The target is a UrcA family protein from Sphingomonas. Its binding site combines an exposed β-strand, a neighbouring cluster of lysines and arginines, and a helical face with many hydrophobic side chains.

Target sequence: MILSLLFALQSETSPVTPIDPDIVVLANKLRRIDVDMKLKKRGGIVTLASCRVTRPSGEVELDAIPCGVAQQCMTEGVVSRRQLVACVEDKSNRKIDAIVAARREAATKR

Starting design, an 85-residue minibinder: NEEDLDDDEEGDLEVSPKVLRGAMLALIMSLFLYAYKQASGLTPEAIELFLIMKEEVKGHPKRLPLFNELKAFVEEKAGRKFPDV

The predicted pose of the binder on its target:
Amino acid sequence: MILSLLFALQSETSPVTPIDPDIVVLANKLRRIDVDMKLKKRGGIVTLASCRVTRPSGEVELDAIPCGVAQQCMTEGVVSRRQLVACVEDKSNRKIDAIVAARREAATKR
Amino acid sequence: NEEDLDDDEEGDLEVSPKVLRGAMLALIMSLFLYAYKQASGLTPEAIELFLIMKEEVKGHPKRLPLFNELKAFVEEKAGRKFPDV
């Protein structure tokens, strides 16, 4: 009877929630990607002359990110290499956040 | 100076692979922040991501000040020191 009062105390520590994506594996795959990216600038207009992944990660979804993001940045009207690199960095971070969230969501529903 | 870019140049331009790998360093830092936030703490996975970033920052000296801020945060939360870059 008195013992029932003791069960309710839970540690407020929240243990690490397992996630299906191995985030360290993901980081190691991402750091393997090498890209060859060339631009043309004419009359203040920057265009993407070529973008190619020269060393893939082993996952097609990850390999598509650098050149896909670079193309999106072009549609937003970047005017310099500096702006392109900053844009690629920002959009790549957002894309990876979405991938991790989607993979975690898929894992929790299984 | 691997991260200097010429913004005034007309004609054909190349974005060097080294510059793009600097952008990928920020991506791995974002994964560290995700791991830390998800766990509400410093897990072994988050520490491993930090060590990956430590290795990657060696090629990107302009990002070293930001990395050193992260290193101080990790040392505080882990209760230990890590070797300098």

All structures and effects on binding described here are inferred by computation, and none is measured. Each mutant of the binder is compared with its parent, the best design up to that point.

Gly11Ser alters a binder loop where glycine makes a backbone-to-backbone hydrogen bond with target Lys41. The mutant is expected to be a much weaker binder. The Ser11 backbone bonds to target Arg42 instead, and binder Glu10 loses its hydrogen bonds to target Gly43 and Gly44. Glycine probably permits a loop shape that a side chain disfavors.

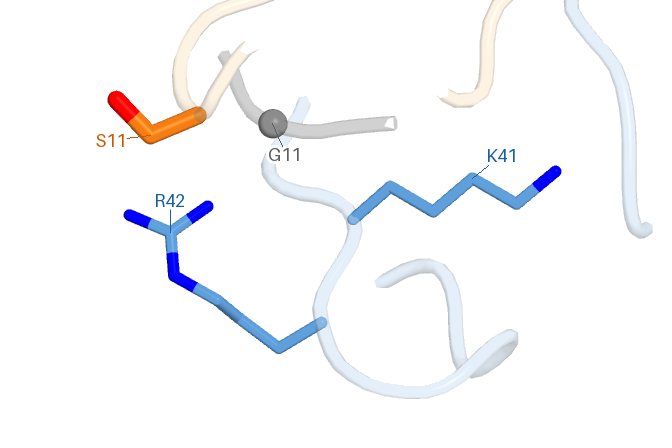
Gly11Ser beside target Lys41 and Arg42, with the old residue in gray, the new in orange and the target's residues in blue. Here and below, any dashes link polar atoms that lie close in one sampled model; the text goes by what most predictions agree on, which may be fewer bonds.

Leu20Met replaces a leucine in the first helix that rests against target Val35 and Met37. The modelled interface improves, and this mutant becomes the parent. Methionine keeps both partners, while binder Pro17 now also reaches Val35 and several other contacts shift. The flexible, unbranched side chain may fit this hydrophobic patch more easily.

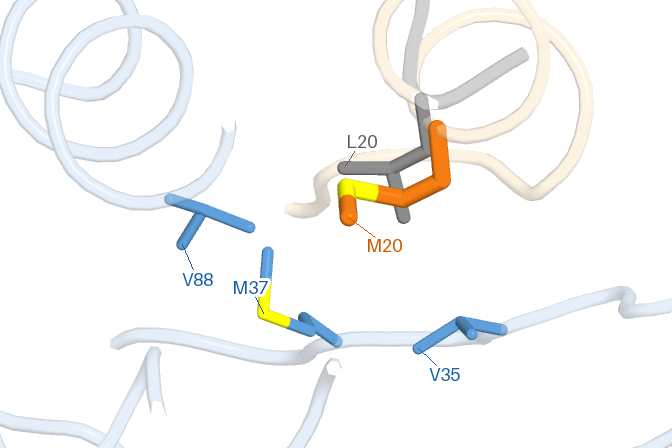
Leu20Met with target Val35, Met37 and Val88.

Ala23Val and Tyr36Val come together in the same helix, where alanine grazes target Glu89 and tyrosine has no lasting target contact. The pair is predicted to be helpful, and both are carried forward. Val23 packs against Glu89, while Val36 still has no steady partner. Fuller packing at position 23 is a plausible cause, but neither substitution is tested alone.

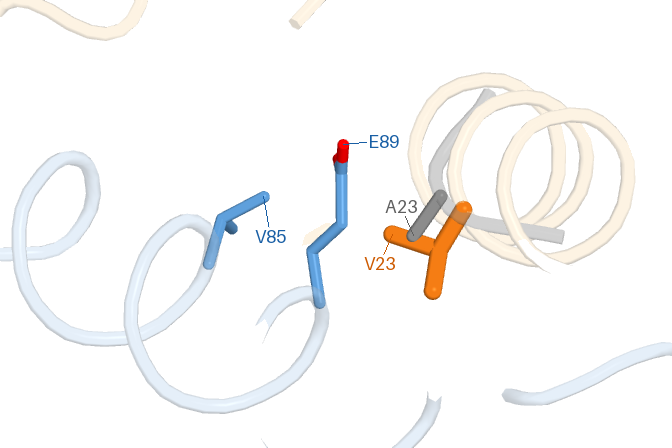
Ala23Val with target Val85 and Glu89.

Asp8Glu lengthens an acidic loop residue that only brushes target Lys41. The mutant scores about level with the parent and is not kept. Glutamate makes the same marginal contact, so the extra reach appears to offer little.

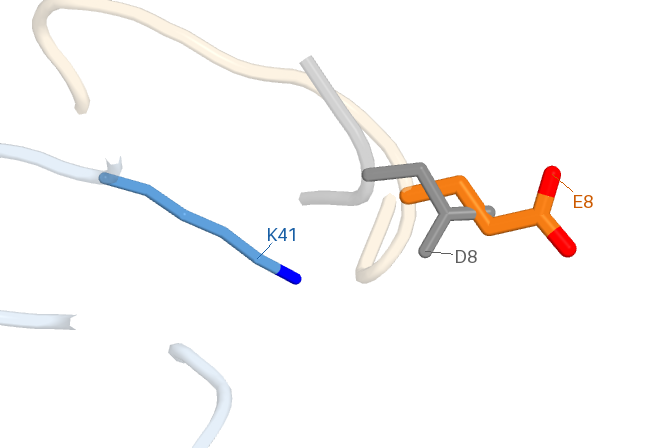
Asp8Glu near target Lys41.

Gly41Thr adds a side chain in the loop after the first helix, where glycine has no stable contact with the target. The substitution is expected to enhance affinity and joins the parent. Thr41 forms a backbone-to-backbone hydrogen bond with target Ile19, and binder Phe32 packs against that same residue. Since the new bond uses the main chain, threonine may act by favoring a loop shape that pairs with the target.

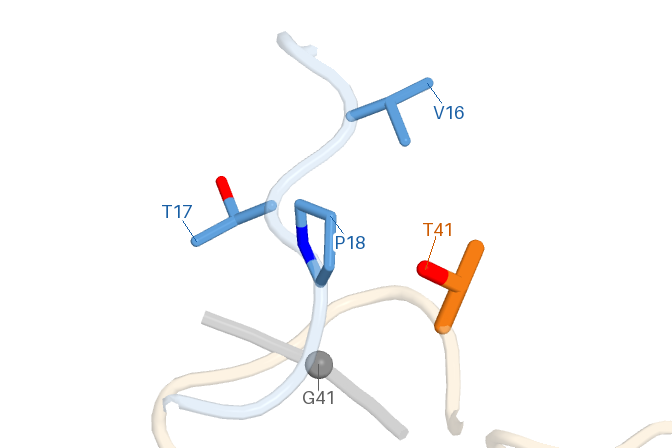
Gly41Thr with target Val16, Thr17 and Pro18, the old binder being laid onto the new pose.

Glu14Arg reverses a charge on the binder's strand, where glutamate lies near the likewise negative target Asp36 and bonds through its backbone to target Arg81. Predicted affinity hardly moves, and the parent stands. Arginine forms a salt bridge with Asp36, but binder Leu13 loses its packing against target Leu39, which may offset any gain.

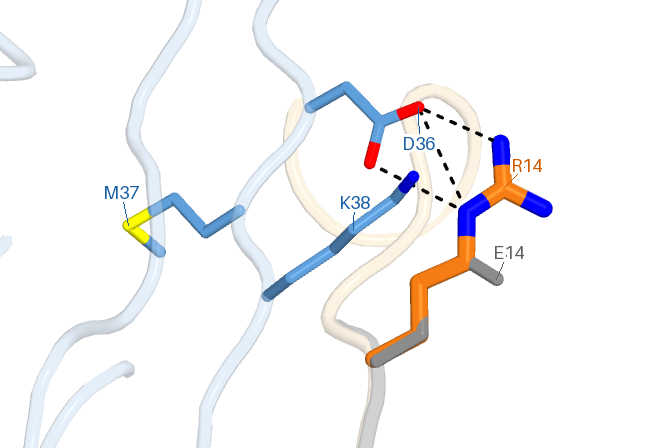
Glu14Arg with target Asp36, Met37 and Lys38.

Leu49Phe enlarges a second-helix residue in faint contact with target Val24, Ala27, Asn28 and Arg31. It is predicted to be harmless, without enough benefit to be retained. The ring settles against Ala27 and Asn28, suggesting that added bulk is tolerated here but contributes little.

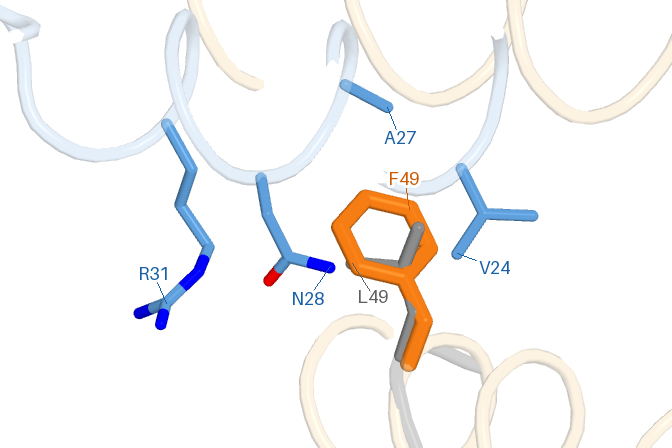
Leu49Phe with target Val24, Ala27, Asn28 and Arg31.

Asp12Asn removes the charge from a strand residue that skims target Leu39 and Lys40. The mutant is expected to bind about as well as the parent, which stays. Asparagine is just as loosely engaged, so this charge seems dispensable.

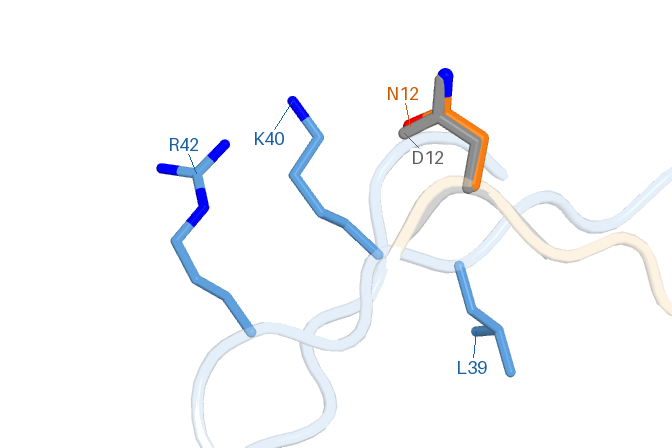
Asp12Asn with target Leu39, Lys40 and Arg42.

Phe32Leu shrinks a first-helix side chain that lies against target Ile19. The modelled interface neither improves nor deteriorates appreciably, and phenylalanine remains. Leucine scarcely reaches Ile19, but other binder residues surround that side chain and may compensate.

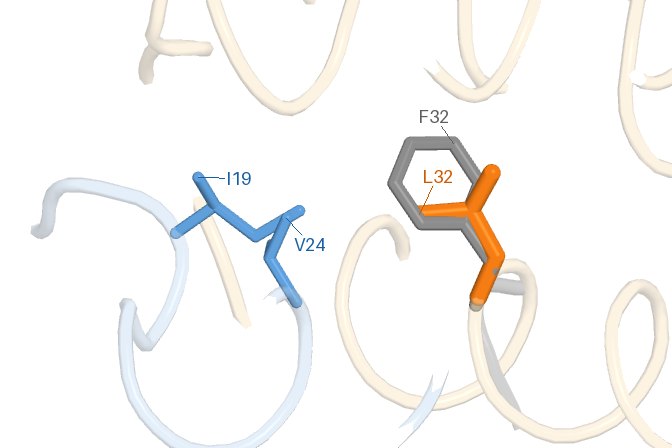
Phe32Leu with target Ile19 and Val24.

Glu14Asp shortens the acid near target Asp36. It scores much like the parent and is set aside. Aspartate keeps the backbone bond to target Arg81 and forms a salt bridge with target Lys38, an ion pair that may be worth little in competition with water.

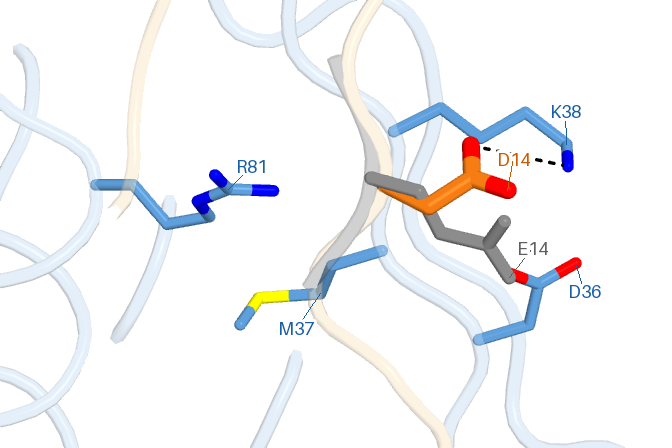
Glu14Asp with target Asp36, Met37, Lys38 and Arg81.

Glu10Asp is combined with Tyr34Lys. The glutamate bonds to the target backbone from Arg42 to Gly44, while the tyrosine contacts target Ile23 and Arg104. Together they are expected to leave affinity about the same, and neither is adopted. Asp10 keeps only the Gly43 hydrogen bond, and Lys34 gives up tyrosine's contacts for a salt bridge with target Asp97, so gains and losses may balance.

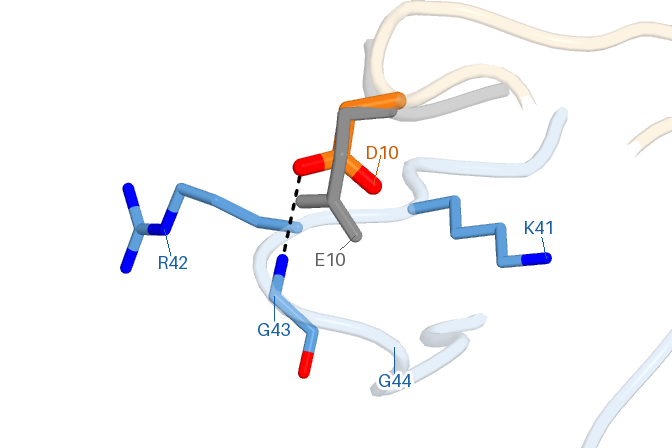
Glu10Asp with target Lys41, Arg42, Gly43 and Gly44.

Glu45Leu makes a second-helix position hydrophobic where glutamate just reaches target Val24. The predicted effect is neutral, leaving the parent in place. Leucine engages Val24 no more firmly and probably buries too little surface to matter.

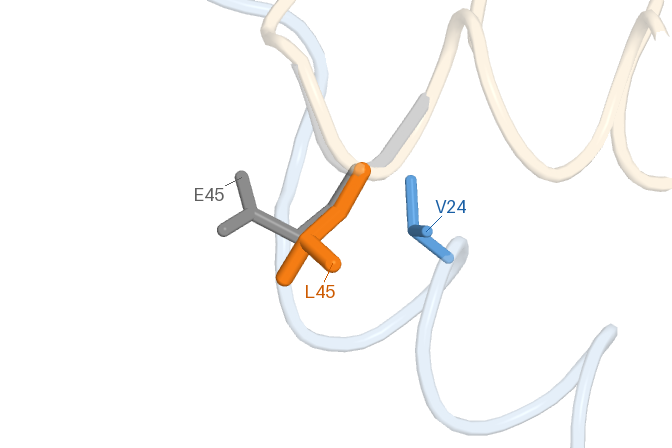
Glu45Leu near target Val24.

Met24Gln puts a polar group where methionine in the first helix packs against target Leu30 and Ile33. The mutant scores on a par with the parent and does not replace it. Glutamine hydrogen-bonds to the backbone of target Leu30, Arg31 and Ile33, but binder Met20 and Ile28 each lose some packing. The polar bonds may simply make up for lost hydrophobic contact.

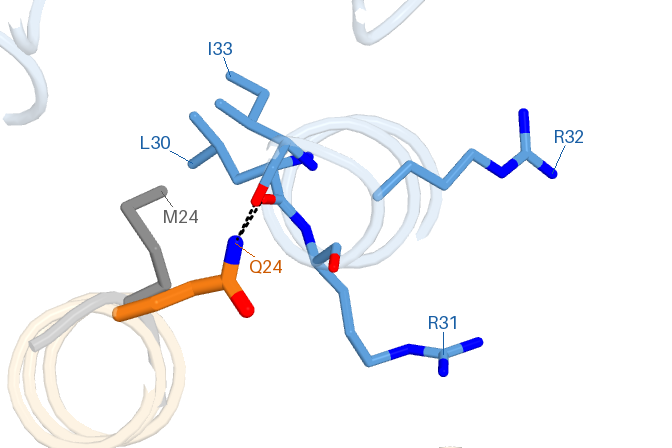
Met24Gln with target Leu30, Arg31, Arg32 and Ile33.

Leu5Asp replaces a loop leucine that packs against target Arg81 and Val85 and bonds through its backbone to target Arg82. The substitution is predicted to be harmless, though it is not kept. Aspartate retains only a glancing contact with Arg82, and the contacts do not explain why this costs so little.

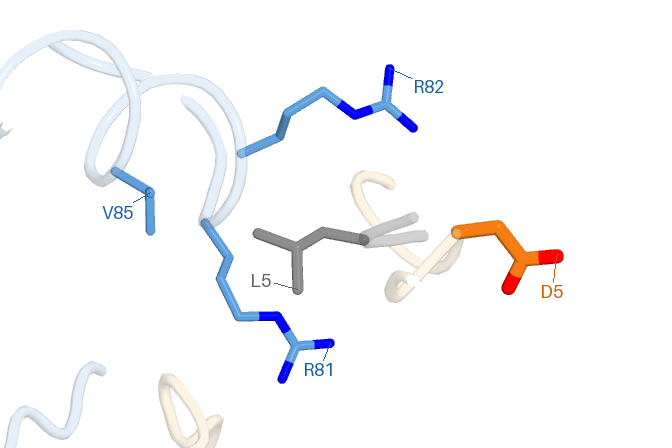
Leu5Asp with target Arg81, Arg82 and Val85.

Glu14Asp is next paired with Tyr34Lys, changing the acid near target Asp36 and the ring against target Ile23 and Arg104. The mutant is expected to be neither a stronger nor a weaker binder, so the parent holds. Asp14 and Lys34 form salt bridges with target Lys38 and Asp97, respectively, again suggesting little net return from these ion pairs.

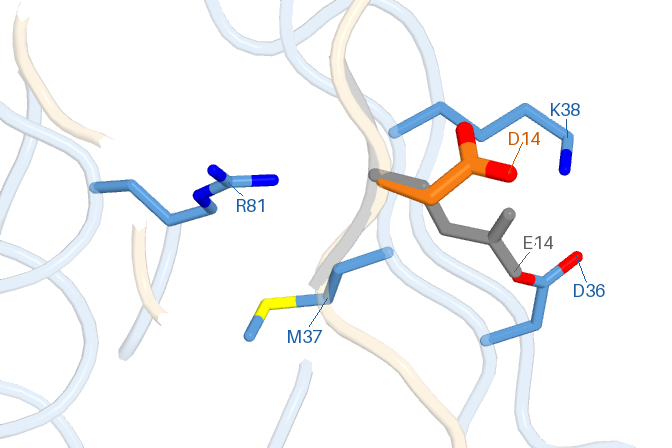
Glu14Asp with target Asp36, Met37, Lys38 and Arg81.

Asp8Glu returns alongside Leu42Arg. In the current parent, Asp8 forms a salt bridge and a hydrogen bond with target Arg81, and Leu42 packs from its loop against target Ile19. The modelled interface deteriorates sharply, and the pair is dropped. Glu8 has no steady target contact, while binder Arg42 trades Ile19 for a salt bridge with target Asp20. Losing hydrophobic cover on Ile19 could be responsible, but so could losing Arg81, because the earlier neutral result for Asp8Glu comes from a parent without that contact.

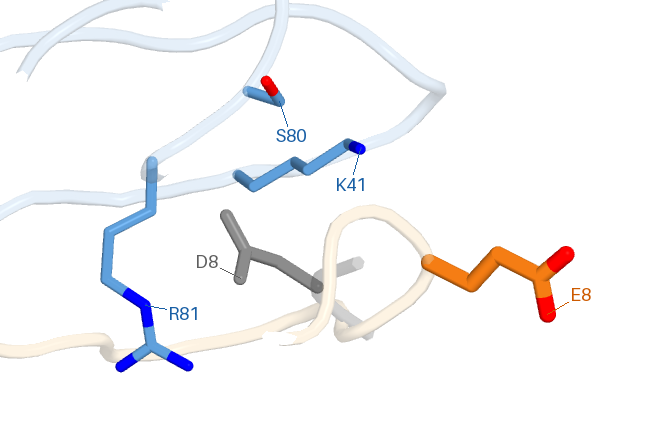
Asp8Glu with target Lys41, Ser80 and Arg81.

Ser40Asp changes a loop serine that hydrogen-bonds to the backbone of target Thr17. Little change in affinity is expected, and serine stays. Aspartate preserves the bonding and adds packing against target Val16 and Thr17, which suggests that the shared hydrogen bonds matter more than the extra contact.

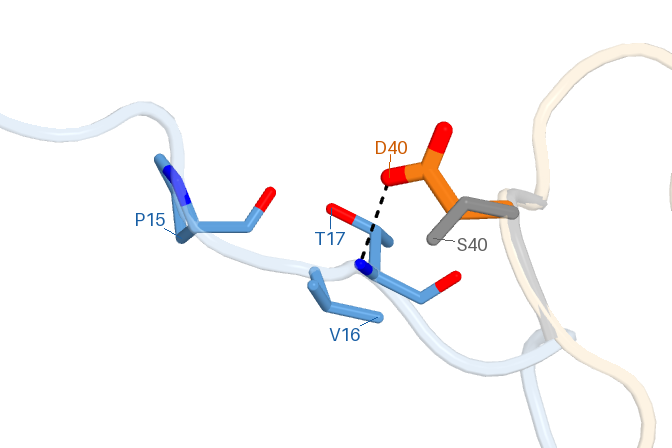
Ser40Asp with target Pro15, Val16 and Thr17.

Glu14Tyr swaps the acid near target Asp36 for an aromatic ring. This mutant scores close to the parent and is not taken forward. Tyrosine lies against target Asp36 and Lys38 and keeps the backbone bond to target Arg81. Every residue tried here preserves that bond, which may explain the position's tolerance.

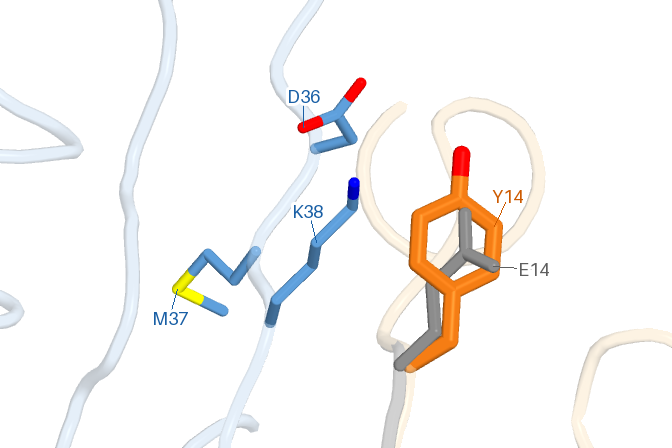
Glu14Tyr with target Asp36, Met37 and Lys38.

The best design overall carries Leu20Met, Ala23Val, Tyr36Val and Gly41Thr. It scores far above the starting design, and its interface is predicted with confidence.

Final sequence: NEEDLDDDEEGDLEVSPKVMRGVMLALIMSLFLYAVKQASTLTPEAIELFLIMKEEVKGHPKRLPLFNELKAFVEEKAGRKFPDV

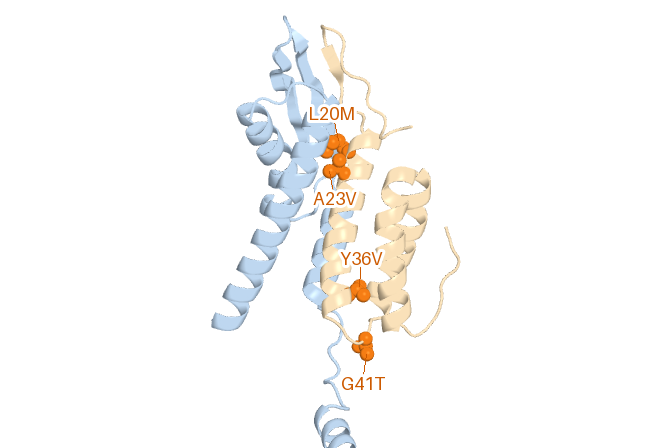
The final complex, with the target in pale blue, the binder in pale orange and side chains that differ from the start as orange spheres.

The predictions favor a binder that pairs with the target's backbone in two regions and lays a largely hydrophobic helix between them. In one region, binder Gly11, Leu13 and Val15 bond to target Lys41, Leu39 and Met37, while acidic Asp8 and Glu10 meet the basic cluster nearby. In the other, binder Ser40 and Thr41 bond to target Thr17 and Ile19, with threonine preferred over glycine and nonpolar residues such as Leu42 enclosing Ile19. Along the helix, the models favor methionine at position 20 and valine at 23, the latter tested only with Val36, while Met24, Leu27, Ile28 and Leu31 cover the target's helical face.

Binder positions 5, 12, 14, 24, 32, 40, 45 and 49 accept the alternatives tried, and extra salt bridges or peripheral packing bring no clear predicted gain. The changes to avoid are replacing Gly11, at least with serine, and giving up the Asp8 and Leu42 contacts together.